# Substitutions in a minibinder against ribosomal protein uS5

Our target was small ribosomal subunit protein uS5 from Anaplasma marginale: MSVDKKPRAAHDSHDLSELLVSVRRVSKVVKGGRRFSFSVLVVVGDEKGRVGCGMGKHAEVSEAKIKAVNAAKKSMIRVYLRESRTLHHDVEAKFCASRVVLRSARVGTGIIAGGSVRAVFEVLGVQDVVAKIIGSSNPHSVIYAVFAAFKNMLSPKQVAGKRSRKVGEVIENR

We started from this 66-residue helical minibinder: DEERFRAFMRLIKRAMRLAAERGNPELYDYMADIYNAAKNGSPEEQRLWVEMYAEHVARLVERLAQ

The predicted pose of the binder on its target:
Amino acid sequence: MSVDKKPRAAHDSHDLSELLVSVRRVSKVVKGGRRFSFSVLVVVGDEKGRVGCGMGKHAEVSEAKIKAVNAAKKSMIRVYLRESRTLHHDVEAKFCASRVVLRSARVGTGIIAGGSVRAVFEVLGVQDVVAKIIGSSNPHSVIYAVFAAFKNMLSPKQVAGKRSRKVGEVIENR
Amino acid sequence: DEERFRAFMRLIKRAMRLAAERGNPELYDYMADIYNAAKNGSPEEQRLWVEMYAEHVARLVERLAQ
């Protein structure tokens, strides 16, 4: 019987969107002179609430990209969305010199976000969101600040418990 | 290779024009940032921008043209 149903790799239907945030050439002084490598930052997501970011370095840009994508896939997180459309609640965070404020938005608002932050929302699958960047607009600082903000986001269950509301009493007033 | 990059840059410019016509400055700035980053990149970096963004920009243009 096992001969007829040899385990075959299931057809992998993981379709992830991948967007480049930053690519730059970096130099390092080493014994024997100067060496160059590429630093690549990418975001990946399923457009259904999962998103990750990753950075890779390599002498060749294509290898740096592969490393960055692999790192991003390993760091994917779930972002709680309201109505599969916007953020569950407002959040903010800092990373280095960057502070980001991310706000849920009403239907029809669209993505109001600065360049690199918009890439995150595109792969995340958000339709309506407002993001504000305060301080440095460096793509690395901004992207990591956004992910720090996502990690601060509370689940719907945590929000109910945090407010100490009685069972069966839920007030949606955001 | 050079031809693909030129086509990609024209596609971004079209997206920018459509965004402006639709009164969408956030999308215009998004495309402009990518345009400038790719324009100022080395040949290796330019190939990476094309590889990772060509389909995305094409989809944006299609949505804007409707």
């Amino acid at each position: 019987m096992s001969v007829d149903k040899k385990p075959r790799a299931a057809h992998d239907s993981h379709d992830l969107s991948e967007l480049l945030v930053s690519v730059r050439r970096v130099s390092k002084v080493v014994k024997g002179g100067r060496r160059f490598s590429f630093s690549v930052l990418v975001v990946v997501g399923d457009e259904k609430g999962r998103v990750g970011c990753g950075m890779g370095k390599h002498a060749e840009v294509s290898e740096a990209k592969i490393k960055a994508v692999n790192a991003a896939k390993k760091s994917m997180i779930r972002v709680y969305l309201r109505e599969s459309r916007t953020l569950h609640h407002d959040v903010e965070a800092k990373f280095c010199a960057s502070r980001v404020v991310l706000r849920s938005a009403r239907v029809g608002t669209g993505i109001i976000a600065g360049g690199s932050v918009r890439a995150v929302f595109e792969v995340l699958g958000v339709q309506d969101v407002v993001a504000k960047i305060i301080g440095s607009s460096n793509p690395h600082s901004v992207i990591y600040a956004v992910f720090a903000a996502f990690k601060n986001m509370l689940s719907p269950k945590q929000v109910a418990g945090k407010r100490s509301r009685k069972v069966g009493e839920v007030i949606e007033n955001r | 290779d050079e031809e693909r990059f030129r086509a990609f840059m024209r596609l971004i410019k079209r997206a920018m024009r459509l965004a402006a016509e639709r009164g969408n400055p956030e999308l215009y700035d998004y495309m402009a940032d990518i345009y400038n980053a790719a324009k100022n990149g080395s040949p290796e970096e330019q190939r990476l921008w094309v590889e990772m963004y060509a389909e995305h920009v094409a989809r944006l243009v299609e949505r804007l043209a409707q």

Let me walk you around the site. The target's strands presented a hydrophobic surface, including Leu19, Leu20, Val23, Phe38, Val40 and Val42, joined by Val61 and Lys65 from a helix. The site also took in Glu47, a loop from Ile111 to Gly115, and a helix bearing Arg118 and Glu122. The binder met this surface mainly through its third helix, with help from its second.

Every structure and outcome here was computed, and none was measured. Each mutant was compared with the best design up to that point, which I'll call the baseline.

## Y30Q/W49Y/R63N

The first mutant carried Y30Q/W49Y/R63N, and the predicted verdict was strongly destabilizing for binding. In the starting binder, Tyr30 on the second helix lay against target Arg118. On the third, Trp49 covered target Leu20 and Val23, while Arg63 grazed target Glu122. All three side chains shrank, and the mutant could not be placed reliably. Lost aromatic packing was a plausible cause, but I couldn't single out one substitution.

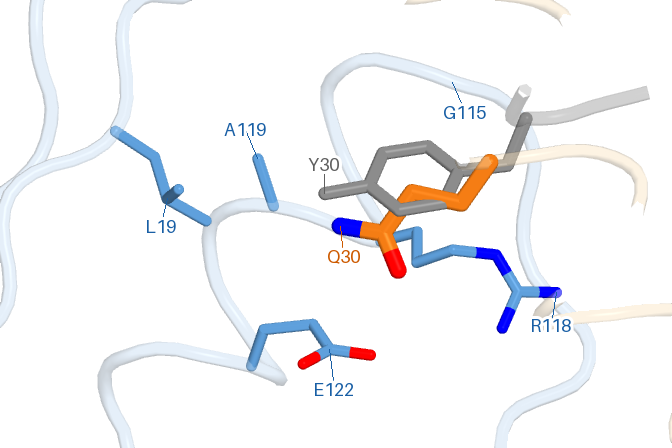
Y30Q near target Gly115, Arg118 and Glu122, with the old side chain gray, the new one orange and target residues blue. Throughout, dashed lines are the polar contacts of just the one model drawn; the description keeps to bonds found in a majority of the models.

## L48F/Y53M

If I had to sum up the prediction for L48F/Y53M, it'd be far worse. Binder Leu48 had nestled among target Leu20, Val23, Val40, Val61 and Lys65. Binder Tyr53 had touched target Leu19 and Leu20 and hydrogen-bonded to the latter's backbone. No dependable arrangement emerged afterward. Perhaps a rigid ring was too bulky for the leucine's niche, though L48F was never tried alone.

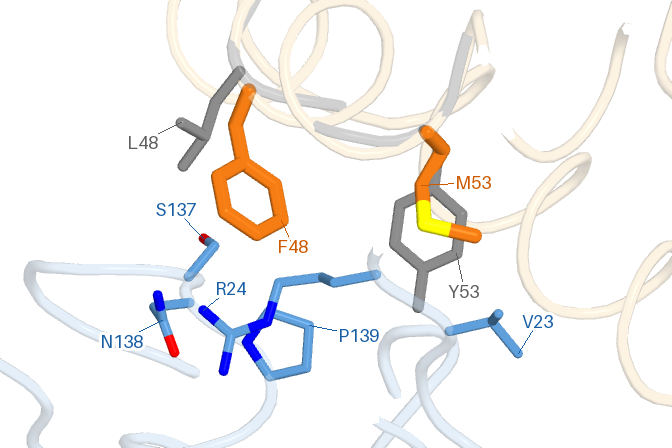
L48F/Y53M, with the earlier binder superimposed on the new pose, and target Val23, Arg24 and Asn138.

## E26D/W49Y

The sequence containing E26D/W49Y was predicted to bind more loosely. On the binder's second helix, Asp26 touched target Ile112 as the glutamate had, and binder Tyr49 still met target Leu20 and Val23. Elsewhere, binder Glu55 gained a salt bridge to target Arg8, while binder Glu44 lost target Val61. The smaller side chains may have covered the same partners less fully. The starting design remained the baseline.

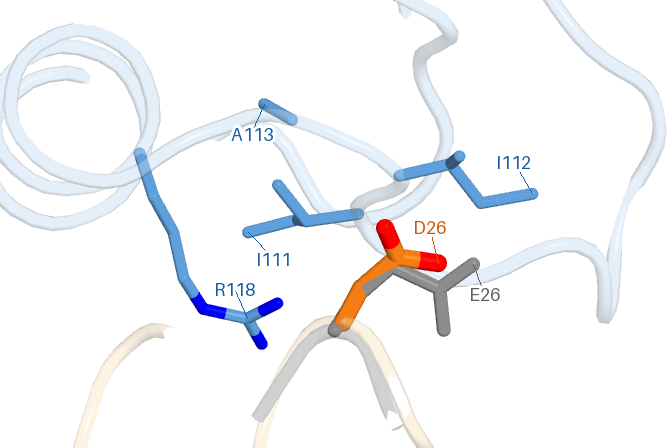
E26D beside target Ile111, Ile112, Ala113 and Arg118.

## M52F/H56R

When the binder took on M52F/H56R, its modelled engagement with the target was enhanced. Binder Phe52 kept the methionine's partners, target Glu18, Leu19, Leu20, Val42 and Lys65. One helical turn along, His56 had rested on target Leu19 and Glu122. Arg56 kept the leucine contact and formed salt bridges with target Glu47 and Glu122. A long, positive side chain plausibly suited those acids, although the substitutions weren't separated. Both entered the baseline.

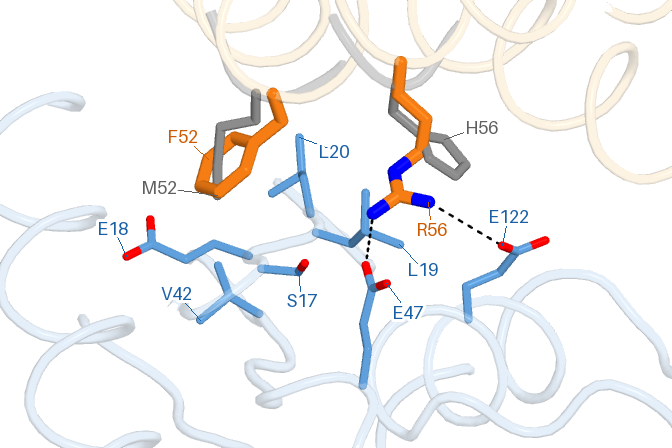
M52F/H56R among target Leu19, Leu20, Val42, Glu47 and Glu122.

## Y30R/E45Q/Y53D

Next came Y30R/E45Q/Y53D, with a computed verdict of severely destabilizing for binding. Binder Tyr30 had leaned on target Gly115 and Arg118, and binder Glu45 had touched target Val23 and Phe38 while hydrogen-bonding to the backbone of Arg25. This mutant found no convincing position. I'd suspect repulsion from target Arg118, a weaker backbone bond from neutral glutamine, or the cost of putting charged Asp53 against the target's leucines.

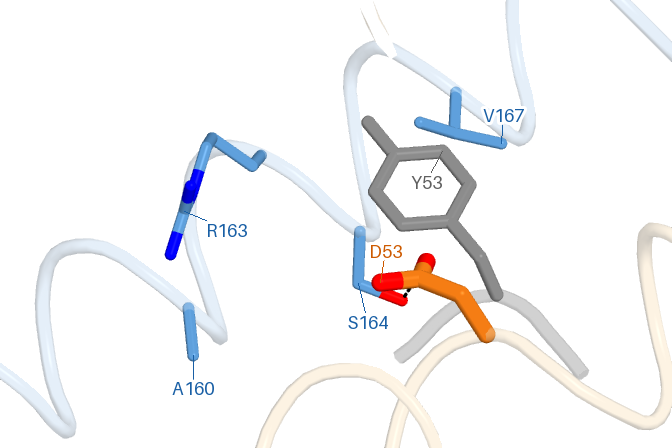
Y53D, with the earlier binder superimposed on the new pose, and target Ala160, Arg163, Ser164 and Val167.

## E45H/W49K

My summary of the prediction for E45H/W49K would be much worse. The binder's placement became uncertain, so there were no new contacts to trust. Both original residues had touched target Val23. Lysine was probably a poor stand-in for tryptophan's broad ring on a hydrophobic patch, and histidine may not have reproduced the glutamate's bond to the target backbone.

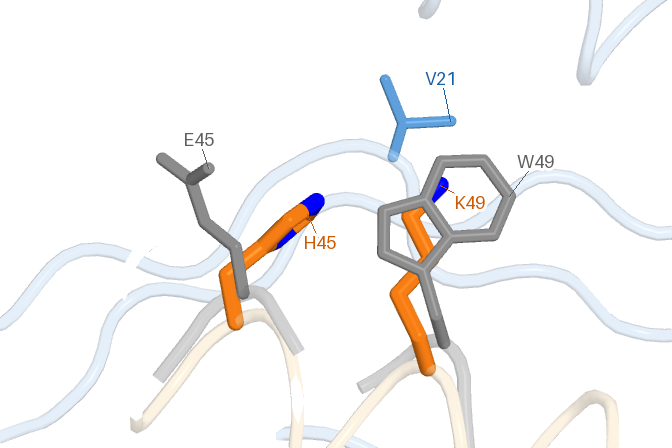
E45H/W49K, with the earlier binder superimposed on the new pose, and target Val21.

## F52M/R56F

The sequence containing F52M/R56F bound more tightly in the model and became the baseline. The binder's restored Met52 kept the phenylalanine's contacts except target Val42. Binder Phe56 gave up the arginine's salt bridges and lay against target Leu19 and Glu122.

Notice that this design differed from the start only by H56F, so we could credit phenylalanine over histidine there. Its nonpolar ring presumably made a better cover for target Leu19.

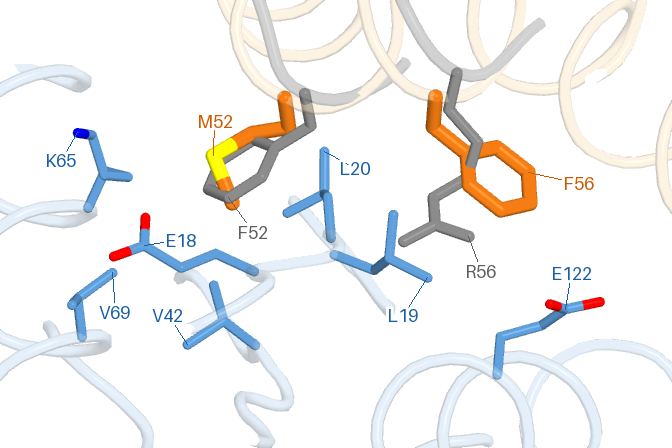
F52M/R56F among target Glu18, Leu19, Leu20, Lys65 and Glu122.

## E44V/M52Y

With E44V/M52Y, the binder's expected engagement was badly impaired. Binder Val44 retained the glutamate's contacts with target Phe38 and Val61. Binder Tyr52 kept the methionine's partners, reached target Pro7 and hydrogen-bonded to target Glu18. But despite some other new contacts, binder Leu48 lost target Val40 and Lys65, and binder Glu51 lost its salt bridge to that lysine. Since phenylalanine had been tolerated at 52, the ring alone seemed an unlikely culprit. The added hydroxyl, or Val44, may have shifted the helix.

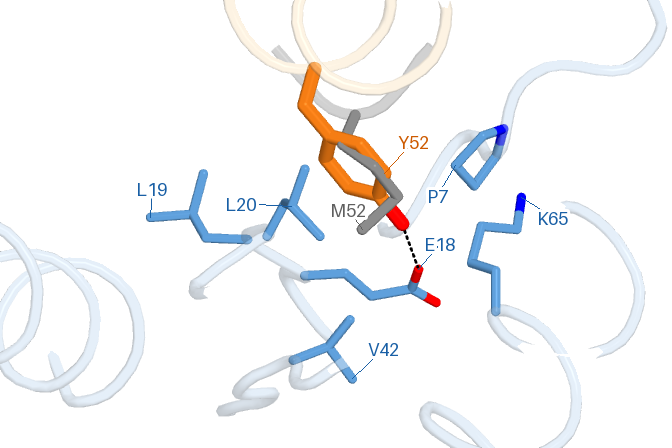
M52Y with target Pro7, Glu18, Leu20 and Lys65.

## E26G/R47A/Y53N

For E26G/R47A/Y53N, the predicted verdict was stabilizing for binding, and all three substitutions were carried forward. Binder Gly26 let go of target Ile112 and only skimmed Ala113 through Gly115. Binder position 47 had no persistent contact before or after. Binder Asn53 lost target Leu19 but kept the packing and backbone hydrogen bond at Leu20.

Meanwhile, binder Met52 traded target Leu19 for Val42, and binder Arg63 formed a salt bridge with target Glu122, though it also approached the target's positive Arg118. These mixed changes didn't clearly explain the gain.

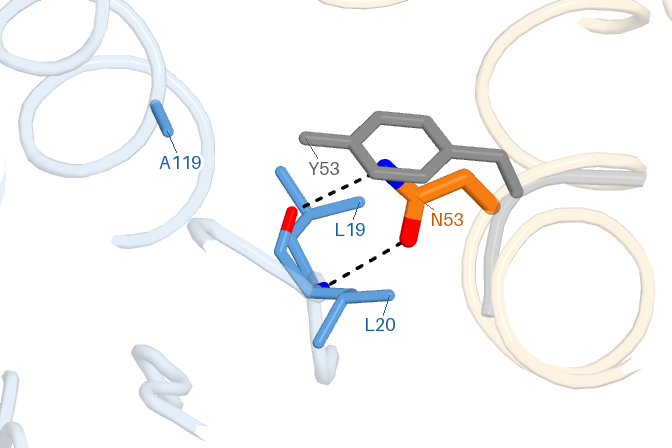
Y53N beside target Leu19, Leu20 and Ala119.

## G26E/N53R

In a word, the prediction for G26E/N53R was worse. Binder Glu26 settled against target Ile112 and Ala113, and binder Arg53 added target Leu19 while keeping the asparagine's interactions with Leu20. Among other shifts, binder Phe56 exchanged target Glu122 for Ser17, and binder Tyr30 lost target Ala119. Placing a charge beside the target's leucines may have cost more than the added packing returned.

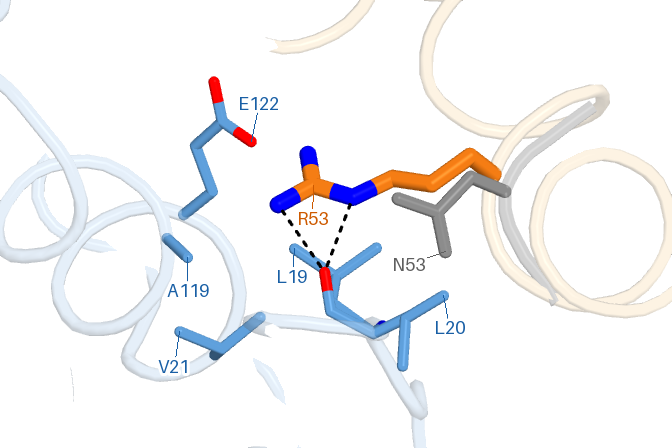
N53R with target Leu19, Leu20, Val21 and Glu122.

## N53R/F56H

The mutant containing N53R/F56H was computed to hold the target more loosely. Binder Arg53 kept the backbone hydrogen bond but rested on target Leu19 in place of Leu20. Binder His56 retained the phenylalanine's partners, and both it and Tyr30 gained hydrogen bonds to target Glu122, whose salt bridge with binder Arg63 disappeared. So extra hydrogen bonds were no guarantee of improvement, and the result fitted the earlier preference for Phe56.

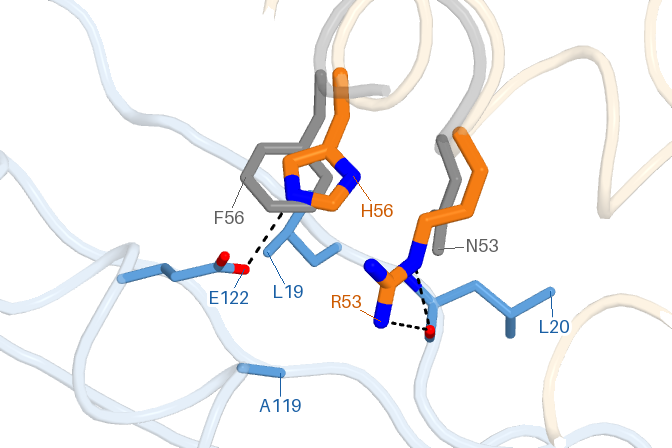
N53R/F56H beside target Leu19, Leu20, Ala119 and Glu122.

## R6I/W49L

Once the binder took on R6I/W49L, its predicted engagement was greatly impaired, and no credible complex emerged. Binder Arg6, on the first helix, had made no lasting target contact, whereas Trp49 had covered target Leu20 and Val23. I'd infer that leucine, although hydrophobic, was too small a replacement, but an effect of R6I on the binder's fold remained possible.

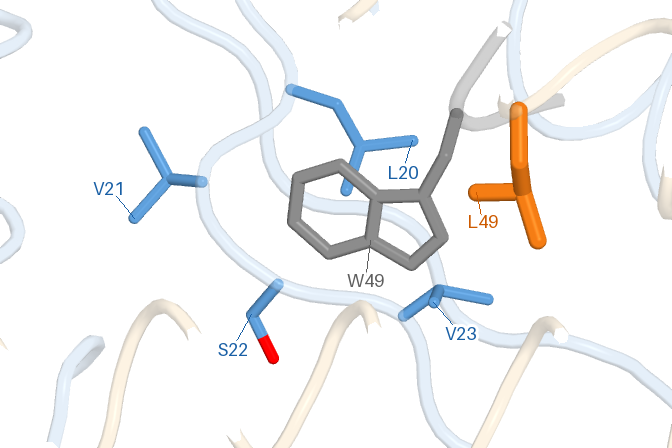
W49L alongside target Leu20, Val21, Ser22 and Val23.

## G26E/N53M

The computed verdict on G26E/N53M was slightly stabilizing for binding, and it became the baseline. Where glycine had only brushed the loop, binder Glu26 lay against target Ile112, Ala113 and Gly114. Binder Met53 gave up the backbone hydrogen bond and covered both target Leu19 and Leu20, while binder Tyr30 lost target Ala119.

Compare this with G26E/N53R, which differed only at 53. Methionine came out ahead of arginine, plausibly because a flexible, uncharged chain suited the leucines. That also cast more suspicion on L48F in the earlier L48F/Y53M pair.

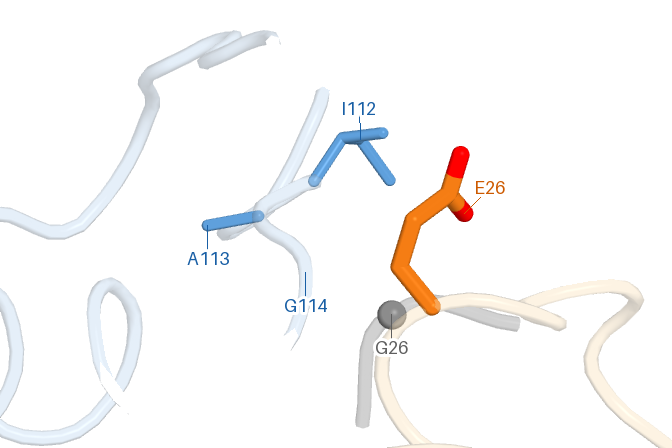
G26E beside target Ile112, Ala113 and Gly114.

## M52I/R63K

If I had to sum up M52I/R63K, I'd say far worse in the model. Binder Met52 had fitted among target Glu18, Leu20, Val42 and Lys65, and binder Arg63 had paired with target Glu122. The mutant had no well-defined position. Isoleucine branches close to the backbone and may have lacked the necessary reach, while lysine may have paired less well with the acid.

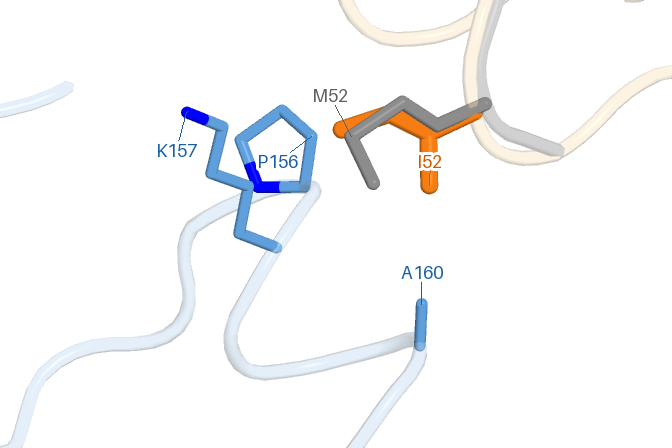
M52I, with the earlier binder superimposed on the new pose, and target Pro156, Lys157 and Ala160.

## N24F/E51W/L60R

The sequence containing N24F/E51W/L60R was predicted to bind about as tightly as the baseline, which stayed in place. In a binder loop, Phe24 lost the asparagine's faint contacts with target Ile111, Ile112 and Arg118. Binder Trp51 replaced the salt bridge to target Lys65 with packing against Ser62 and Lys65. Binder Arg60 formed a salt bridge with target Glu122, which the leucine had merely grazed. Gains and losses may have cancelled.

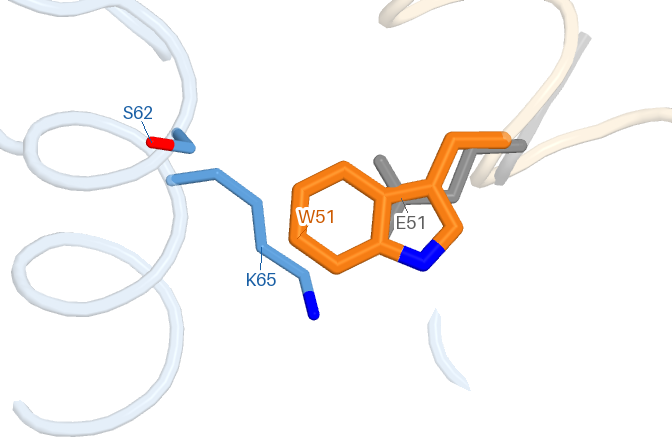
E51W next to target Ser62 and Lys65.

## The final design: R47A/Y53M/H56F

The best design overall came from the G26E/N53M mutant: DEERFRAFMRLIKRAMRLAAERGNPELYDYMADIYNAAKNGSPEEQALWVEMMAEFVARLVERLAQ

It differed from the start by R47A/Y53M/H56F, and its predicted binding was far better, with a confidently modelled interface.

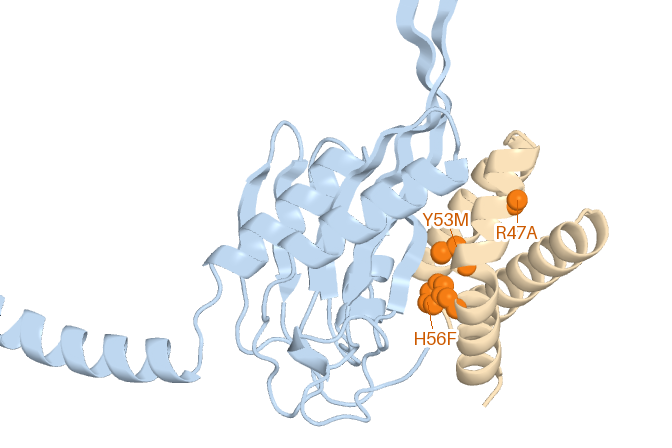
The whole final complex, with the target pale blue, the binder pale orange and side chains that differ from the start as orange spheres.

So what did this target want? The predictions favored a hydrophobic face on the binder's third helix, with Leu48, Trp49 and Met52 gathered around target Leu20, and Phe56 against target Leu19. Binder position 52 also tolerated phenylalanine, and position 53 did best with uncharged methionine or asparagine.

Around that face, the favored design kept binder Glu45 bonded to the backbone of target Arg25, and paired binder Glu51, Arg59 and Arg63 with target Lys65, Glu47 and Glu122, respectively. Binder Tyr30 lay over target Arg118, while binder position 26 accepted glutamate or glycine.

The predictions disfavored mutants that replaced the binder's Tyr30, Glu45, Trp49 or Arg63, enlarged Leu48, put isoleucine or tyrosine at 52, or placed a charge at 53. Those substitutions came in combinations, so treat each warning as an inference. Overall, the models favored well-fitted nonpolar cover for the target's strands, with charged partners around the rim.